# Redesigning a nanobody against a Toprim domain-containing protein

The target was a Toprim domain-containing protein from Bacillaceae, or possibly one domain of it. Every structure and binding effect described here was predicted by computation, not measured.

Target sequence: MEVESLPQVLIVEGKQDRKKIEKVLANKEEIICTYGTLSAFALDELIDEYMLFDRDVFIFTDTDDPGKKLRKLLNQELSHAENLFIDPKYRQVEDTPEYVLASILQSANFNVKIDYLKGSERDARN

Starting nanobody: QVQLVESGGGLVQAGGSLRLSCAASGITSSLIAMGWYRQAPGKERELVAGIILVSDVGYYADSVKGRFTISRDNAKNTVYLQMNSLKPEDTAVYYCAAKAKGARGFNYWGQGTQVTVSS

A model of the two together, with the target as the first chain:
Amino acid sequence: MEVESLPQVLIVEGKQDRKKIEKVLANKEEIICTYGTLSAFALDELIDEYMLFDRDVFIFTDTDDPGKKLRKLLNQELSHAENLFIDPKYRQVEDTPEYVLASILQSANFNVKIDYLKGSERDARN
Amino acid sequence: QVQLVESGGGLVQAGGSLRLSCAASGITSSLIAMGWYRQAPGKERELVAGIILVSDVGYYADSVKGRFTISRDNAKNTVYLQMNSLKPEDTAVYYCAAKAKGARGFNYWGQGTQVTVSS
């Protein structure tokens, strides 16, 4: 019997975070927006509806206090999830330069558009 | 309290196409996923394709990726499996299945529709 895995999924806070990541990705990926913090009940519903226990999950929330709280909650329930982090100086995924996001996503084995890879263009003099 | 009815099976030559339909009725608001399994004689039932209803995200067994497409209609109570580039190895009874909220897996099943791919 051949049992195939469900598609991987990213979790971000908001629509602008999702939009930014979608711009960088070469392949269509499912990206769930939580729209801020979740109650424990809302998280349980999210896990069930998106079948998250059966999927490779990547948590890519902001580095500000709300993002840290959301990440903690998600990790408590999704112990198998992988965590992606932006440099705290950007604070939010939506404010992170595309080439930085591409580097992070590529390191997690996502396919990113070649146009956003550092050195694909030119002129990284430093 | 969900009934699933498949249609669209039949005999087709290798390289051909078929489209399976699955209509769900009853208390369908509790469903979170629908999909297709198949079972060939002497083999265990295997996942073919599924769709996560909240996001319309489809997923597929490796053996059918690129050839089969799962989708659903605007009413969201019917799912389709478009099967292209059929091979004799795709010959099986195809079952529609659905997963209810809180269930540990697919817990509603149709009666199945035969797909036979001749060489």

Residues are numbered sequentially along each chain, not by an antibody scheme, and all replacements were in the binder.

The starting design sat with its three binding loops against an acidic helix and nearby loops of the target. In CDR1, I32 rested on target D48 and E49. In CDR2, I52 lay against target M51, V54 against E49 and Y50, V57 against P7 and E30, and Y59 against L6 and P7, while S55 hydrogen-bonded to target E30. In CDR3, K99 and K101 formed salt bridges with target D48 and E45, respectively, and G102 made a backbone hydrogen bond to D48. From the framework, E44 touched target M1, and D62 lay near the similarly charged target E4.

1. The mutant carrying Y59W and G102Y was predicted to bind more tightly than the starting design. W59 kept target L6 and exchanged P7 for M51, while Y102 retained the backbone hydrogen bond to target D48 and added packing against it. Binder I52 also gained target Y50, and the like-charge pairing of binder D62 with target E4 disappeared. The larger aromatic surfaces may have buried more of the target, though neither replacement was tested alone. This mutant became the current lead.

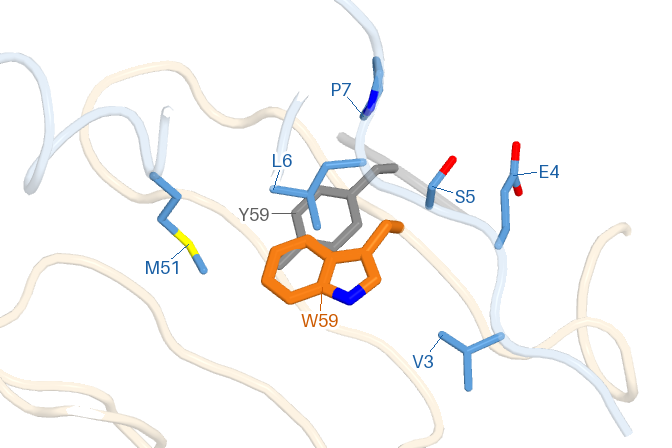
Y59W beside target L6, P7 and M51, with the old side chain gray, the new one orange and target residues blue. These views use one predicted model apiece and draw its polar contacts as dashes; the text follows the consensus of the predictions, so the two can differ.

2. With I52W and V54W, predicted binding was far weaker, and the current lead was kept. In the lead, I52 nestled among target L6, Y50, M51 and R55, and V54 lay on target E49 and Y50. The mutant could not be placed reliably, so its contacts were unknown. Two tryptophans were plausibly too bulky for a surface already fitted by smaller side chains.

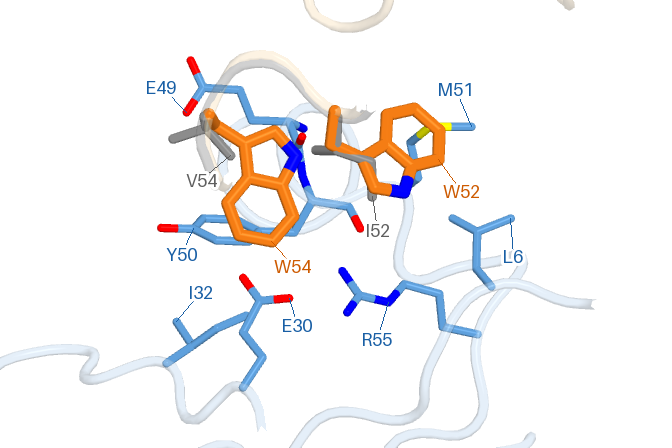
I52W and V54W, overlaid on the lead's pose, near target L6, E49, Y50 and M51.

3. Combining S55N and W59L gave a mutant predicted to bind far more weakly, with no dependable position on the target. S55 had hydrogen-bonded to target E30 and touched Y50, while W59 had covered target L6 and M51. Leucine offers less surface than tryptophan, and asparagine holds its polar group farther out than serine, so either could have spoiled the fit.

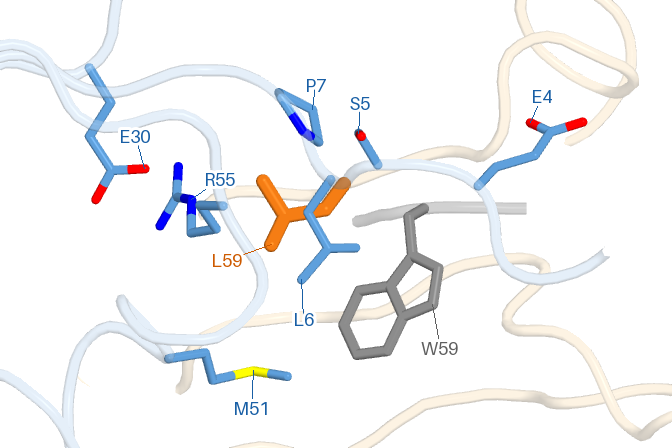
W59L with target L6, P7 and M51.

4. I32R and Y102R left predicted binding about the same, and neither was adopted. R32 still lay against target D48 and E49 and added a salt bridge to D48, whereas R102 kept only the backbone hydrogen bond to that residue. Binder I52 lost target Y50 and M51, and W59 traded M51 for P7. The new charge pairing may have been offset by poorer hydrophobic packing.

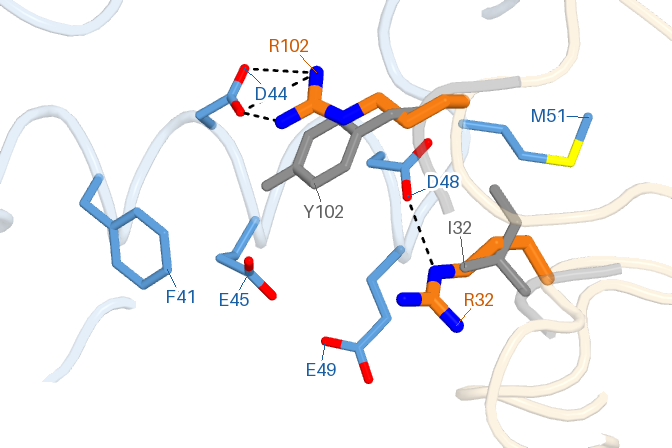
I32R and Y102R near target E45, D48 and E49.

5. The triple mutant I32Y, S55I and Y102T was predicted to bind about as tightly as the current lead, which stayed in place. The binder shifted: Y32 left target D48 and E49 to hydrogen-bond with E30 and R55 and lean on Y50 and M51. I55 touched target E29 and E30 without serine's hydrogen bond, and T102 made no lasting contact. Binder K99 gained hydrogen bonds to the target backbone, but I52 and V54 lost target Y50. Gains and losses apparently balanced.

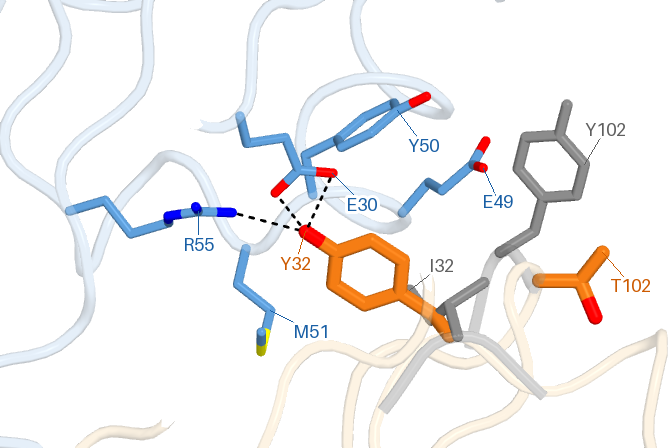
I32Y and Y102T near target E30, Y50, M51 and R55, with the earlier binder overlaid on the new pose.

6. I52Y together with K101H was predicted to bind far more weakly, and no convincing complex emerged. K101 had only grazed target E45, D48 and E49, whereas I52 had been surrounded by target side chains. Crowding by the tyrosine therefore seemed the likelier cause, although losing a positive charge beside the acidic helix could also have mattered.

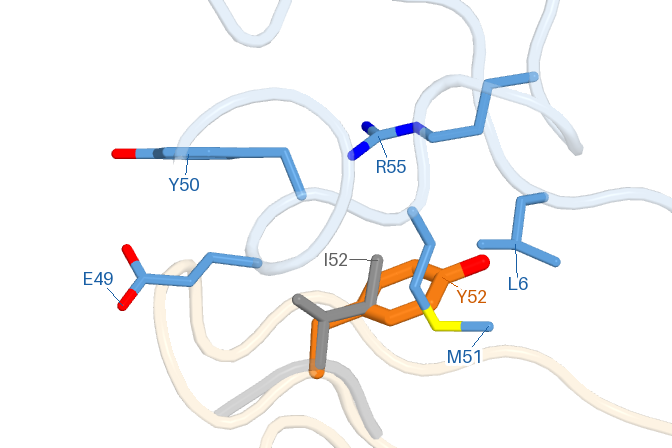
I52Y, superimposed on the lead's pose, among target L6, Y50, M51 and R55.

7. Predicted binding was far weaker after I32L and V54P. The original residues had lain along target D48, E49 and Y50, but the mutant's placement was too uncertain to compare. Proline restricts the backbone and removes an amide hydrogen, so it may have distorted CDR2. A cost from leucine's different branching could not be excluded.

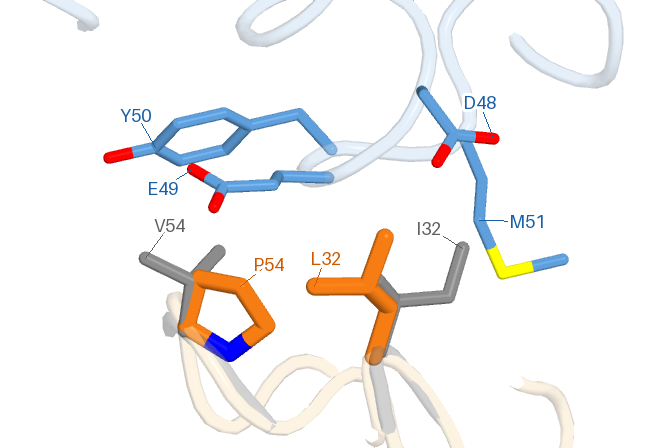
I32L and V54P, set onto the lead's pose, beside target D48, E49 and Y50.

8. A mutant with V57T, K99R and N107D was predicted to bind more tightly. Threonine resembles valine in shape but carries a hydroxyl, and T57 kept the contact with target P7 while adding packing and a hydrogen bond to E30. The longer R99 formed its salt bridge with target D54 instead of D48. Position 107 had no persistent contact before or after. Either new polar interaction could have helped, and all three replacements passed into the current lead.

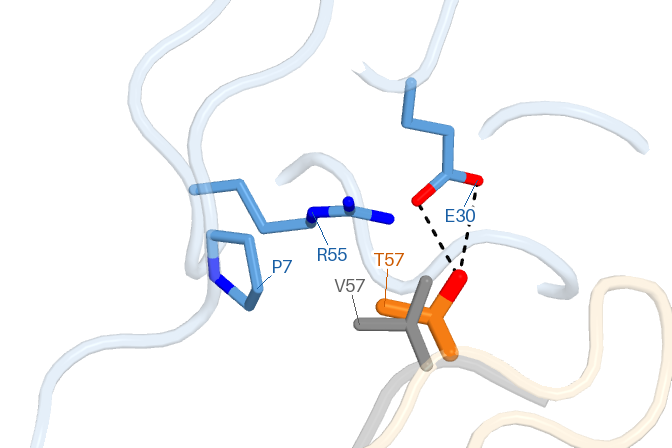
V57T with target P7, E30 and R55.

9. The pair A33M and W59L was predicted to bind far more weakly and yielded no trustworthy arrangement. Binder A33 had only brushed target M51, and there may have been little room for methionine. W59L had now appeared in two much weaker predictions, suggesting that target L6 and M51 favored the broad tryptophan ring, though another replacement accompanied it each time.

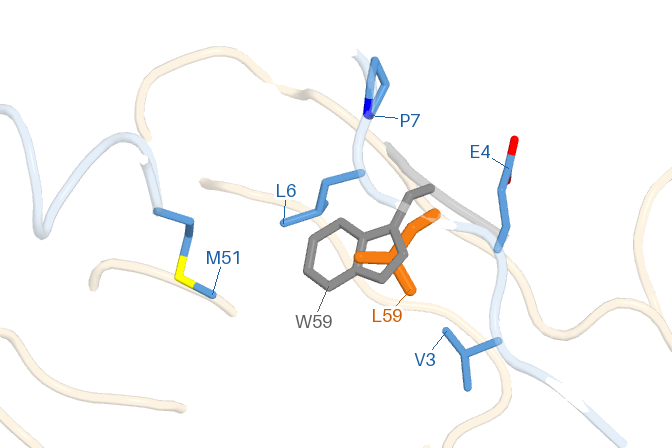
W59L near target E4, L6, P7 and M51.

10. With R99V and Y102L, the nanobody was predicted to bind more weakly than the current lead. The short, uncharged V99 lost the salt bridge to target D54 and found no stable substitute. L102 preserved the backbone hydrogen bond to target D48 but not tyrosine's packing, and binder W59 lost target M51. These losses probably outweighed a new contact between binder L47 and target E2.

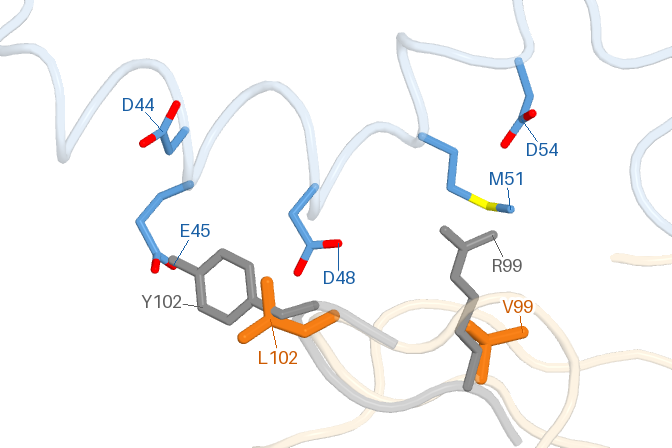
R99V and Y102L beside target D48, M51 and D54.

11. I52T and T57S made predicted binding far weaker. Where I52 had pressed against target L6, Y50 and M51, the smaller, more polar T52 merely skimmed E49, M51 and R55. S57 hydrogen-bonded to target E30 and R55 but gave up threonine's packing on P7 and E30. An extra hydrogen bond apparently could not repay the loss of close nonpolar contact.

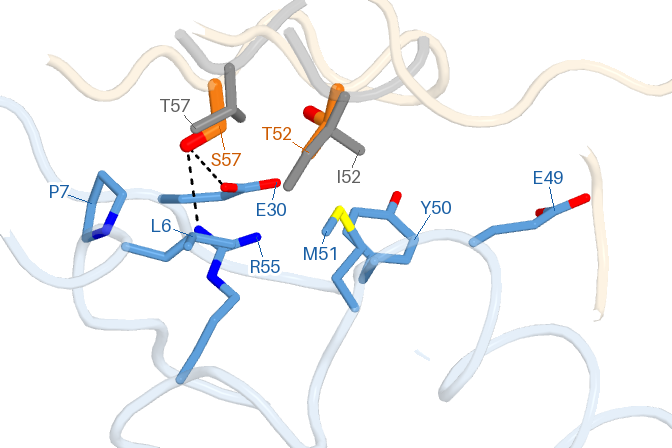
I52T and T57S among target P7, E30, Y50, M51 and R55.

12. The I32V and I52G mutant was predicted to bind far more weakly, with no credible bound position. Valine shortened the side chain that had met target D48 and E49, while glycine removed the one that had met L6, Y50 and M51. The latter seemed more damaging, since it could both leave a cavity and loosen CDR2.

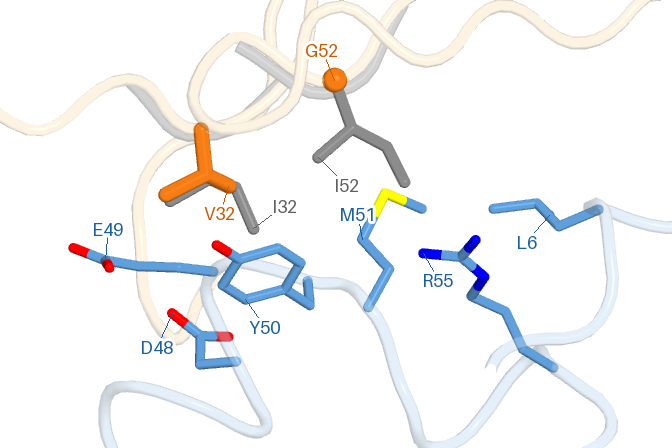
I32V and I52G, overlaid on the lead's pose, near target L6, D48, Y50 and M51.

13. For S55D with T57N, the prediction was far weaker binding. D55 still touched target Y50, but placed a negative charge beside target E30, where serine had made a hydrogen bond. N57 kept a hydrogen bond to E30 but lost target P7, and binder I52 lost target Y50. Charge repulsion and reduced packing were plausible causes, despite a new hydrogen bond from binder Y102 to target E45.

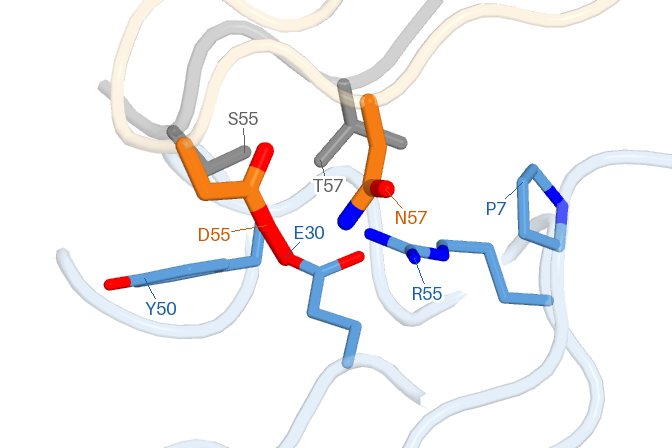
S55D and T57N with target P7, E30, Y50 and R55.

14. Introducing I52Y and V54N produced a mutant predicted to bind far more weakly, whose contacts could not be assigned with confidence. Tyrosine may again have overfilled the space beside target L6, Y50 and M51. Asparagine also put a polar amide where valine had offered a nonpolar surface to target E49 and Y50.

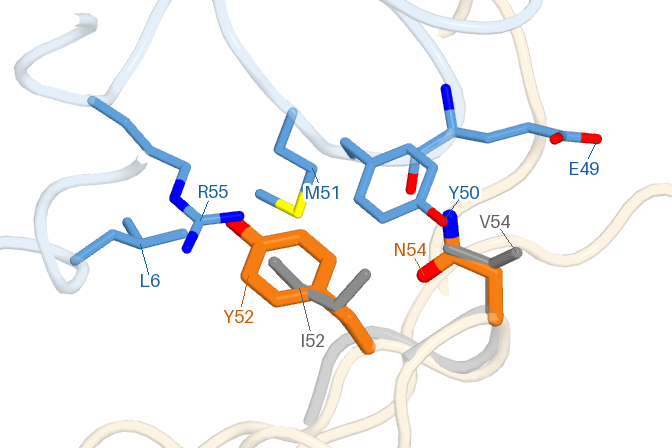
I52Y and V54N, superimposed on the lead's pose, beside target L6, E49, Y50 and M51.

15. The mutant bearing I32K and G105T was predicted to bind more tightly and became the current lead. I32 had rested on target D48 and E49; K32 lay against D48 and M51 and formed a salt bridge to D48. Binder K101 gained packing on target E49, while position 105 made no consistent contact in either form. Lysine's hydrocarbon stem and charged tip plausibly suited this mixed surface, although an indirect effect of T105 remained possible. Arginine had made the same bridge in mutant 4 without net benefit, but in a different background and alongside packing losses.

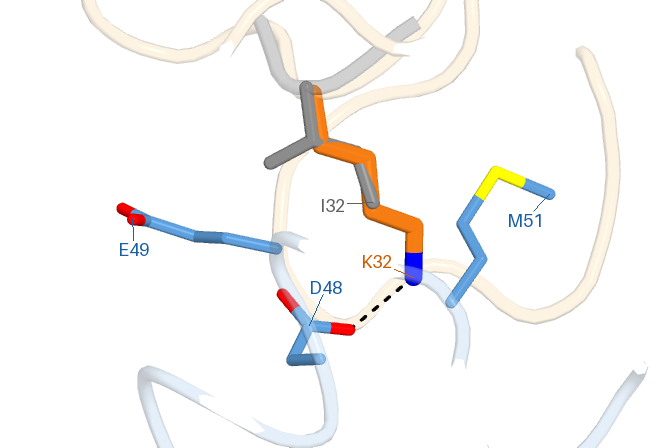
I32K with target D48, E49 and M51.

16. Together, V54T, S55L and G58K were predicted to make binding far weaker, leaving no reliable model of the complex. Threonine added polarity where V54 had met target E49 and Y50, and leucine could not reproduce the S55 hydrogen bond to target E30. G58 had scarcely reached target P7, and lysine there may have crowded or reshaped the loop. Because mutant 5 had tolerated S55I, the missing hydrogen bond was not a sufficient explanation.

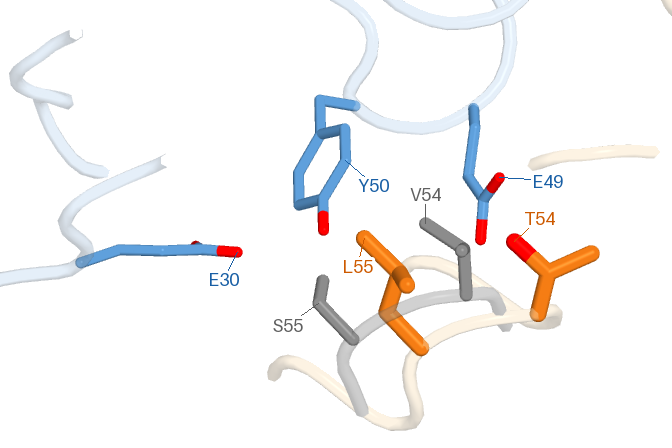
V54T and S55L near target E30, E49 and Y50.

The best design overall was mutant 15, which carried I32K, V57T, Y59W, K99R, G102Y, G105T and N107D. It was predicted to bind far more tightly than the starting nanobody, with a confidently modelled interface.

Final sequence: QVQLVESGGGLVQAGGSLRLSCAASGITSSLKAMGWYRQAPGKERELVAGIILVSDTGWYADSVKGRFTISRDNAKNTVYLQMNSLKPEDTAVYYCAARAKYARTFDYWGQGTQVTVSS

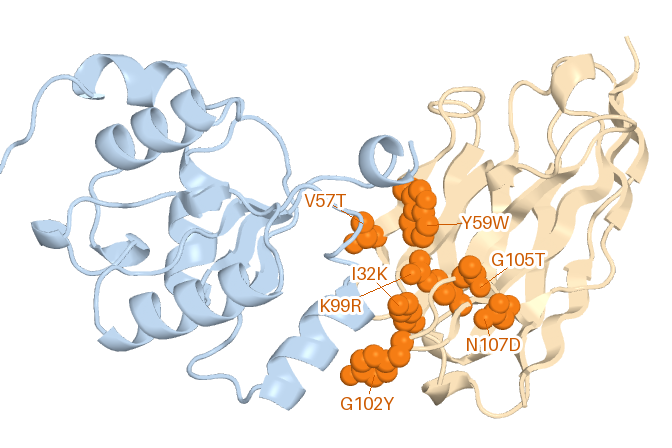
The whole final complex, with the target pale blue, the binder pale orange and side chains that differ from the start as orange spheres.

The predictions favored a binder whose CDR2 fitted closely over target L6, Y50 and M51. That meant a medium-sized hydrophobic isoleucine at 52, a compact valine at 54 and a broad tryptophan at 59. Beside this patch, the small hydroxyl side chains of binder S55 and T57 hydrogen-bonded to target E30 while touching Y50 and P7, respectively.

Along the acidic surface, the predictions favored long, positively charged side chains: binder K32 paired with target D48, R99 with D54, and K101 with E49. Binder Y102 added ring packing and a backbone hydrogen bond at target D48. Contacts gave no explanation for any contribution from binder T105 or D107.

The changes to avoid were those seen in mutants with weaker predicted binding: aromatic or smaller residues at binder position 52, bulky, polar or proline residues at 54, leucine at 59, an acid facing target E30, and loss of the charge at 99. Since replacements always came in groups, each preference remained an inference. Overall, new polar contacts were favored when the hydrophobic packing of CDR2 was preserved.